Side-chain changes in a minibinder against an archaeal GNAT family N-acetyltransferase

An arginine projects from a helix of the target, an archaeal GNAT family N-acetyltransferase, at the edge of a nonpolar patch of alanine, leucine and methionine. The starting design, a 74-residue minibinder, lays two helices across this patch, with its N-terminal loop alongside. All structures and effects described here are computed predictions, not measurements, and real binding may differ.

Target sequence: MNNKNEIRIDLVSSWPEEQIMQLYKAAGWWKEWMDGQRIGKLIGGSFLFAVAISLSNGRAVGMGRVISDGIEDAYIQDLMVFDHWRRQGVGGMILARLLAECRSQKISWIGLIAEPGKEDFYRSLGFAAMPGHIPMLYKEDGGC

Starting binder: MHPSDLRRVGPGSFPEGFVRYVINEARDAIEDGASPADKEHWAIIIRDILEHDDELTPEERAILEEYLAYMLSN

Computed backbone of the complex, before any changes:
């Protein structure tokens, strides 16, 4: 099989930080604190960090991560795929890999906060809304 | 809704939506001629479902076993 857009999903403990910074920038999530050192700490501090790698050039074209203490609860964060790779199932591959790994490690509660308009994507992988629950953000000092 | 109504995935279970998603995606990969990377990817996930999901129907198990055999083939 020769899919010219062939992708590999890897779980990593490190990755060239510039590539991950580009994903955060493309998502509109980049902040001034996100220099290369802090991105390296973010990757290493994640319970799981997945990259989607283009096999044509070896560069990350997507990412996703899990925050957890590894015991029973986990949160999916920062699922992002570059625009021209979207609609090719890459986001689903990343998420499926993270979910399978979480379950293999006996994590029984896996949550996330879906961006507006992404509910159907997450429902397709088995998530459901949590009725009566409201996401809340500590703010007022988070502008920097 | 009470916080106790928030369902945890029990030991050895996957949400049915996830199982269906995996079946559909693996089928699509097989039909498109799964690359070695695709085979590795789906083999990991399918094996995990087969090992840990005690709520699979006989039909789902048979399909996943068939797909896993494909993914493990050369």
């Amino acid at each position: 099989m020769n899919n010219k857009n062939e992708i590999r999903i890897d779980l990593v403990s490190s990755w060239p930080e510039e590539q991950i910074m580009q994903l955060y920038k493309a998502a509109g999530w980049w902040k001034e604190w996100m220099d290369g050192q802090r991105i390296g700490k973010l990757i290493g501090g994640s319970f799981l960090f997945a990259v989607a790698i283009s096999l044509s050039n070896g560069r990350a074209v997507g990412m996703g991560r899990v925050i957890s203490d590894g015991i029973e609860d986990a949160y999916i964060q920062d699922l992002m795929v570059f625009d021209h790779w979207r609609r090719q199932g890459v986001g689903g591959m990343i998420l499926a890999r993270l979910l399978a790994e979480c379950r293999s490690q006996k994590i029984s509660w896996i949550g996330l906060i879906a961006e507006p308009g992404k509910e159907d994507f997450y429902r397709s992988l088995g998530f459901a809304a949590m009725p009566g629950h409201i996401p809340m953000l500590y703010k007022e000092d988070g502008g920097c | 809704m009470h916080p106790s109504d928030l369902r945890r995935v029990g030991p050895g279970s996957f949400p049915e939506g996830f199982v269906r998603y995996v079946i559909n995606e693996a089928r699509d990969a097989i039909e498109d001629g799964a690359s070695p990377a695709d085979k590795e990817h789906w083999a990991i996930i399918i094996r995990d479902i087969l090992e840990h999901d005690d709520e699979l129907t006989p039909e789902e198990r048979a399909i996943l076993e068939e797909y896993l055999a494909y993914m493990l083939s050369n």

Each step mutates the reference, meaning the best binder so far.

(1) With Phe14 to Val, the binder is predicted to bind the target more readily. Both side chains rest against target Arg103 from the N-terminal loop. That arginine gives up hydrogen bonds to the backbone of binder Gly10 and Ser13 and forms a salt bridge with Asp48 in the binder's second helix, perhaps because the smaller valine lets it reorient. The mutation is carried forward.

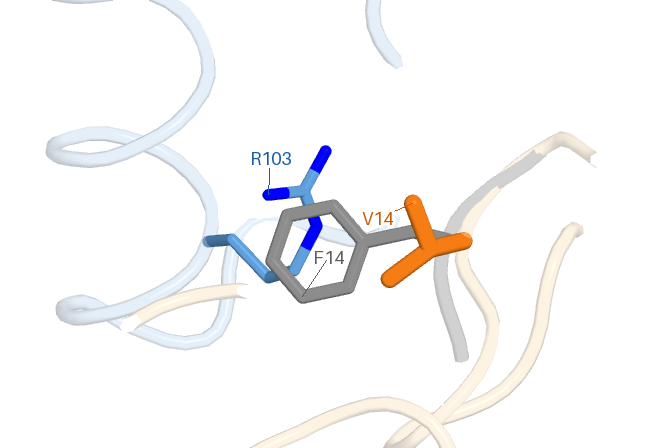
Phe14 to Val beside target Arg103, with the old side chain in gray, the new one in orange and the target residue in blue. Throughout, dashed lines are the polar contacts of just the one model drawn; the text follows the consensus of the predictions, so the two can differ.

(2) The net result of Ser4 to Arg is improved predicted binding. The loop serine has no stable partner, whereas arginine lies against target Trp109 and forms a salt bridge with target Asp73. The backbone of binder Pro3 also gains a hydrogen bond to that tryptophan. A long, positive side chain seems to suit this acidic and aromatic spot, and Arg4 joins the reference.

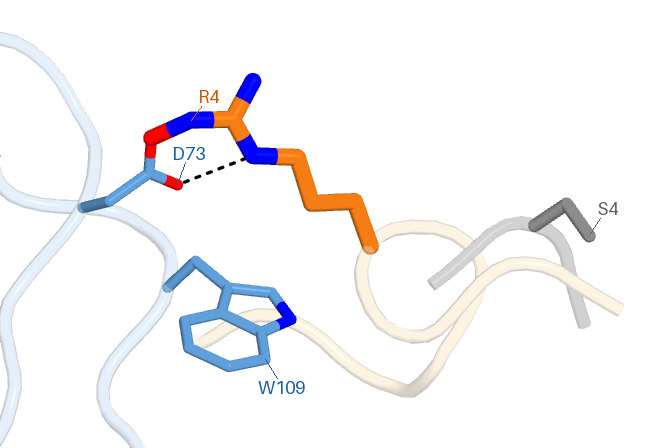
Ser4 to Arg near target Asp73 and Trp109, with the old binder laid onto the new pose.

(3) Once Asp32 to Ser is made, the modelled interaction stays about as strong as in the reference. Asp32, in the first helix, only grazes target Asn2, and serine makes no lasting contact, so little appears to be at stake. Binder Arg4 adds a salt bridge to target Glu72 without evident benefit. The reference is unchanged.

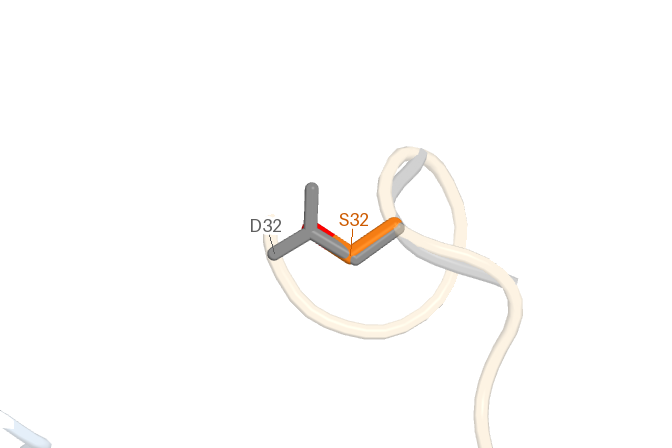
Asp32 to Ser, with no target residue near enough to be drawn.

(4) The interface after His41 to Ser is predicted to be far less stable. His41 reaches from the second helix to target Met93, and the variant cannot be placed reliably on the target. Serine is probably too short to cover the methionine as the ring does. His41 stays.

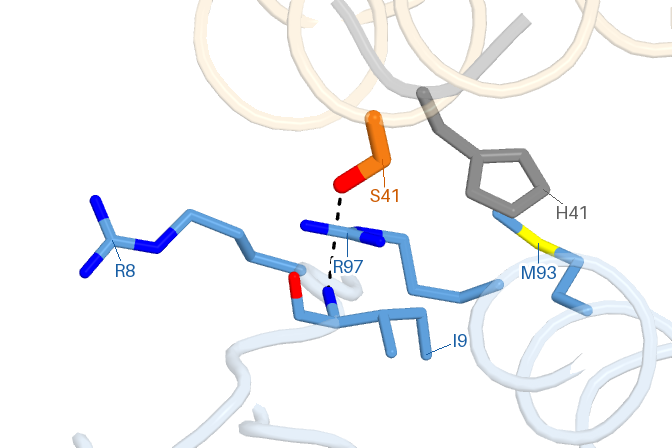
His41 to Ser among target Arg8, Ile9, Met93 and Arg97.

(5) As for His2 to Arg, Arg4 to Ser, Gly10 to Ser and Tyr21 to Phe together, the binder is expected to bind far more loosely. In the reference loop, His2 and Gly10 hardly engage the target, while Arg4 pairs with target Asp73. Tyr21, in the first helix, hydrogen-bonds to the backbone of target Gly92. The variant has no dependable pose and is discarded, with no single mutation identifiable as the cause.

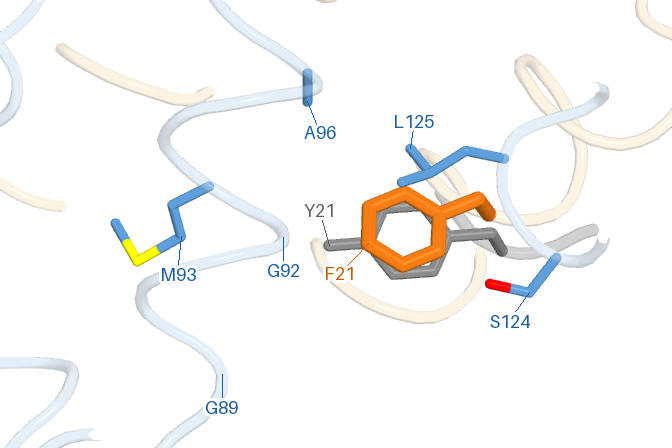
Tyr21 to Phe near target Gly92, Met93, Ala96, Ser124 and Leu125.

(6) With Glu40 to Met, the binder is predicted to engage the target much less readily. Glu40, in the second helix, forms a salt bridge with target Arg8. Methionine has similar reach but no charge, and no clear binding position emerges, which suggests that the charge pair helps locate this helix. Glu40 is retained.

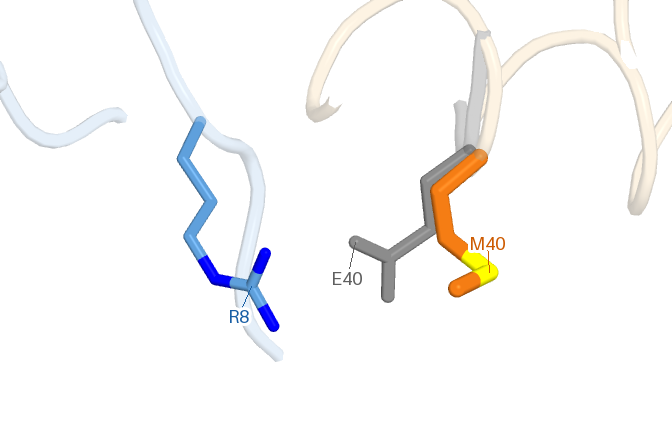
Glu40 to Met opposite target Arg8, with the variant laid onto the earlier design's pose.

(7) The net result of Leu6 to Phe, Arg8 to Lys, Phe18 to Tyr and Asp48 to Thr is much poorer predicted binding. In the loop, Phe6 spreads from target Met130 to Pro131 and His133, and Lys8 keeps a salt bridge to target Glu72 but loses a hydrogen bond to target Ser108. In the helices, Tyr18 adds a hydrogen bond to the backbone of target Ala96, while Thr48 lacks the salt bridge to target Arg103. These effects cannot be separated, and all four mutations are dropped.

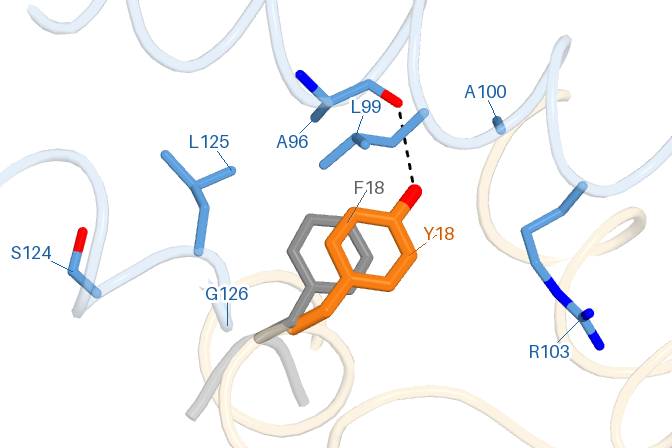
Phe18 to Tyr near target Ala96, Leu99, Ala100 and Leu125.

(8) Once Ser35 to Asn is made, the computed interaction is weakened. Ser35, in the loop between the first two helices, hydrogen-bonds to target Glu6. Asparagine still touches the glutamate but loses the bond, possibly because its longer side chain does not match the spacing. Binder Arg8 also loses its hydrogen bond to target Ser108. Ser35 stays.

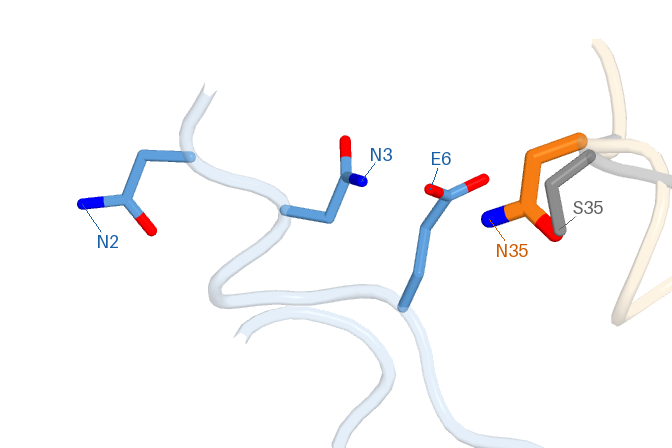
Ser35 to Asn beside target Asn2, Asn3 and Glu6.

(9) The interface after Ser35 to Tyr is expected to be far less stable. Tyrosine keeps a hydroxyl but holds it at the end of a bulky ring, and the variant finds no convincing pose. Together with the asparagine result, this suggests that the space beside target Glu6 suits a small residue. The reference stands.

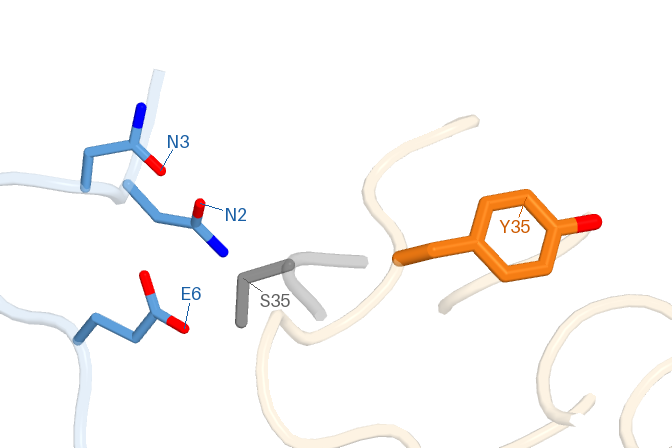
Ser35 to Tyr beside target Asn2, Asn3 and Glu6, with the variant superposed on the earlier pose.

(10) In the case of Phe18 to Gln, the binder is predicted to hold the target far more loosely. Phe18 extends from the first helix onto target Ala96, Leu99 and Leu125. A polar amide is probably a poor substitute on this hydrophobic surface, and the variant's placement is uncertain. Phe18 is kept.

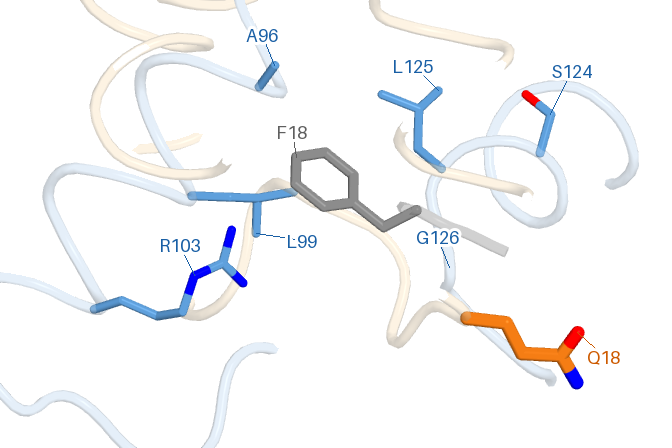
Phe18 to Gln over target Ala96, Leu99 and Leu125, with the variant superposed on the earlier pose.

(11) With Arg4 to Leu, the modelled binder binds much less readily. Leucine cannot pair with target Asp73, and it leaves that residue and Trp109 for target Met130 and His133. The pose shifts, and binder Arg8 and Val9 lose their hydrogen bonds to target Ser108. New contacts, including a salt bridge from binder Asp53 to target Arg103, apparently do not compensate. Arg4 remains.

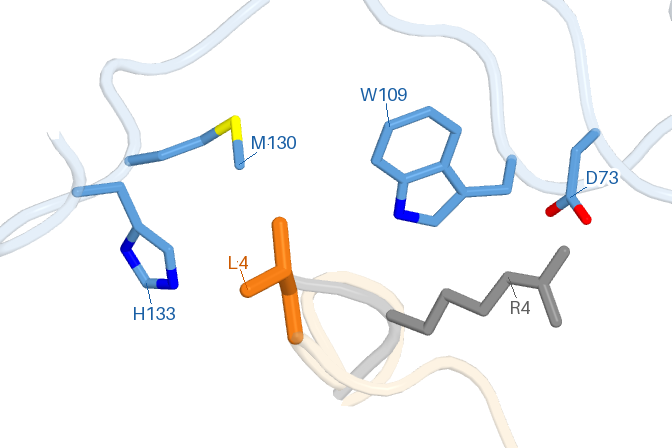
Arg4 to Leu with target Asp73, Trp109, Met130 and His133.

(12) The net result of Phe18 to Leu is poorer predicted binding. Leucine retains target Leu125 but no longer reaches target Ala96 or Leu99, and binder Tyr21 loses its hydrogen bond to target Gly92. The penalty is smaller than with glutamine, suggesting that both nonpolar character and the breadth of the ring matter. The mutation is not kept.

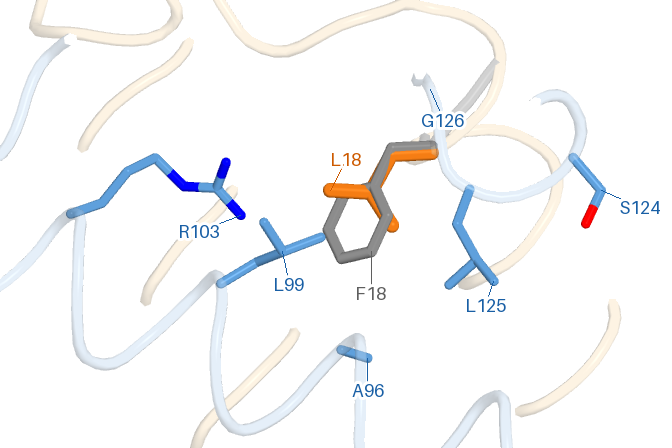
Phe18 to Leu over target Ala96, Leu99 and Leu125.

(13) Once Asp48 to Gln is made, the predicted interaction is severely undermined. Asp48 lies against target Ala100 and forms a salt bridge with target Arg103. Glutamine is both neutral and longer, and without a trustworthy pose it is unclear whether lost charge or added bulk is responsible. The reference keeps Asp48.

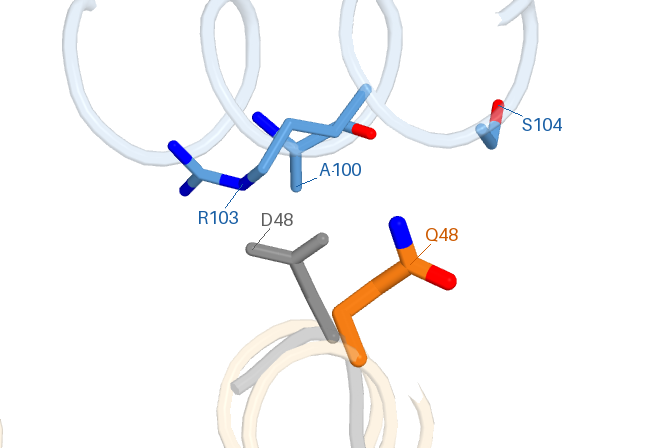
Asp48 to Gln near target Ala100, Arg103 and Ser104, with the variant laid onto the earlier pose.

(14) The interface after Asp38 to Leu is predicted to be more stable. Asp38, early in the second helix, merely brushes target Asn2 and Met93. Leucine settles against target Met93 and Lys4, where a nonpolar side chain plausibly fits better than a carboxylate. Binder Glu25 gains a salt bridge to that lysine, and the backbone of binder Gly33 and Ser35 hydrogen-bonds to target Asn5. Leu38 enters the reference.

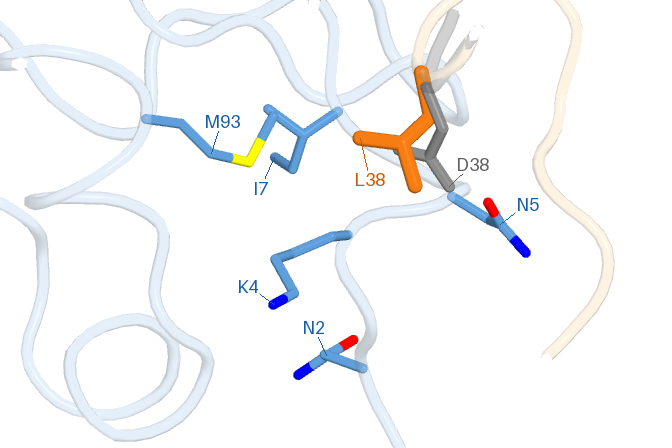
Asp38 to Leu among target Asn2, Lys4, Asn5, Ile7 and Met93.

(15) As for Asp48 to Thr, the binder is expected to bind about as tightly as the reference. By this stage Asp48 touches target Ala100 and Arg103 without a salt bridge. Threonine contacts target Ala100 and Ser104, while the arginine bonds to the backbone of binder Gly10 and Pro11. A negative charge thus seems dispensable in this background. The reference is unchanged.

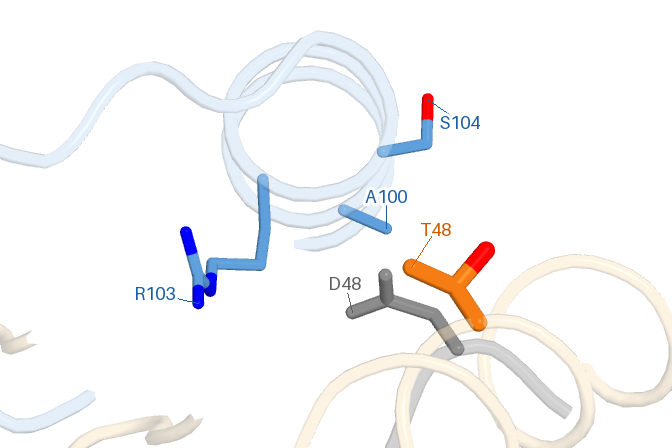
Asp48 to Thr near target Ala100, Arg103 and Ser104.

(16) With Arg4 to Met, the binder is predicted to bind much as before. Arg4 forms salt bridges with target Glu72 and Asp73 and leans on target Trp109, whereas methionine holds no persistent contact. The contacts do not explain this tolerance, and the earlier leucine variant was made on a different reference. Arg4 is retained.

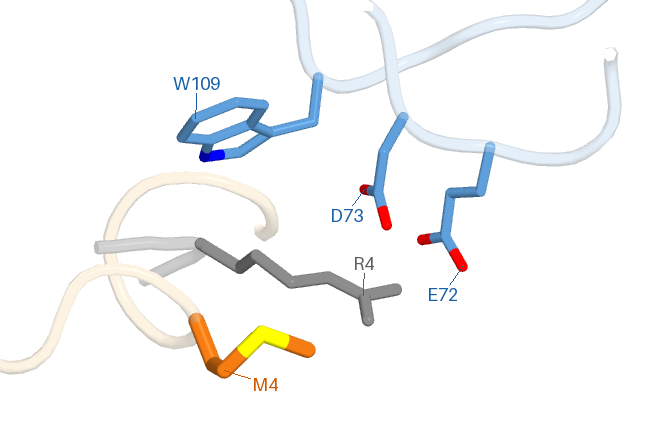
Arg4 to Met near target Glu72, Asp73 and Trp109.

(17) The net result of Ser13 to Ala, Val14 to Phe, Asp48 to Ala and His52 to Leu is improved predicted binding. In the loop, the Ala13 backbone hydrogen-bonds to target Arg103, and the restored Phe14 rests against it. In the second helix, Leu52 covers that arginine and target Ser104, while Ala48 withdraws to light contact. Binder His41 and Ile45 also pick up target Ile9 and Ala100, respectively, so the helix may sit more snugly. All four mutations are carried forward, and none can be credited alone.

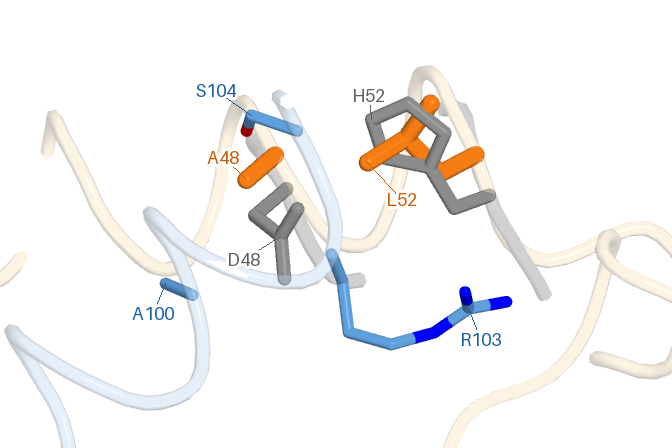
His52 to Leu and Asp48 to Ala beside target Ala100, Arg103 and Ser104.

(18) Once Tyr21 to Phe is made, the computed interaction is essentially preserved. The ring stays on target Gly92 and Leu125 and adds target Ser124, but the hydrogen bond to the glycine backbone disappears. Binder Arg8 meanwhile gains contacts with target Glu72, Ser108 and Trp109. The hydroxyl appears optional here, and the reference keeps Tyr21.

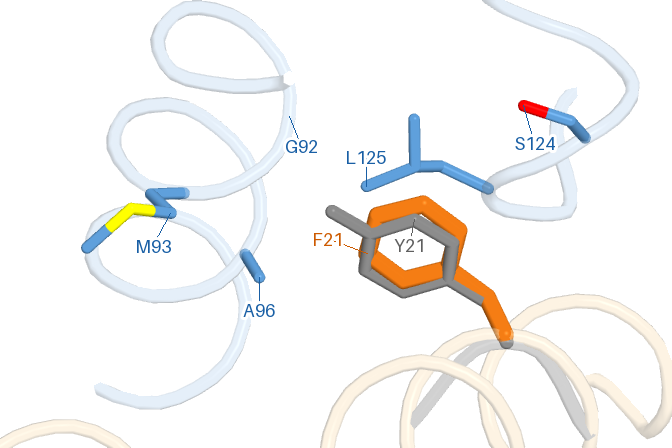
Tyr21 to Phe among target Gly92, Met93, Ala96, Ser124 and Leu125.

The best design overall is that of step 17. It differs from the start by Ser4 to Arg, Ser13 to Ala, Asp38 to Leu, Asp48 to Ala and His52 to Leu, with position 14 back at phenylalanine. Its interface is modelled with confidence, and its predicted binding is far better than that of the starting design.

Final binder: MHPRDLRRVGPGAFPEGFVRYVINEARDAIEDGASPALKEHWAIIIRAILELDDELTPEERAILEEYLAYMLSN

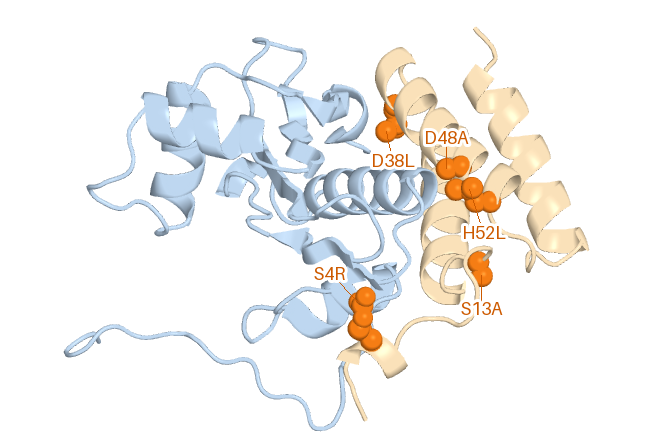
The whole final complex, with the target in pale blue, the binder in pale orange and side chains that differ from the start as orange spheres.

The predictions favor a binder that covers the target's nonpolar helical face closely. Binder position 18 does best with phenylalanine spanning target Ala96, Leu99 and Leu125, while position 21 accepts either tyrosine or phenylalanine. From the binder's second helix, Leu38 and His41 cover target Met93, and Ile44 and Ile45 lie along target Arg97. Around target Arg103, the favored arrangement combines hydrogen bonds from the binder's loop backbone, nonpolar side chains at positions 14 and 52, and a compact residue at 48.

At the edges, the predictions favor matched polar groups. Binder Glu40 pairs with target Arg8, binder Glu25 pairs with target Lys4, and a small serine at binder position 35 fits against the target's N-terminal segment. Arginine at binder position 4 complements target Glu72 and Asp73, although methionine does about as well in a design carrying Leu38. The changes predicted to cost binding are a smaller or polar substitute for Phe18, as with leucine or glutamine, a larger residue at 35, loss of the charge at 40, serine at 41, glutamine at 48 and leucine at 4.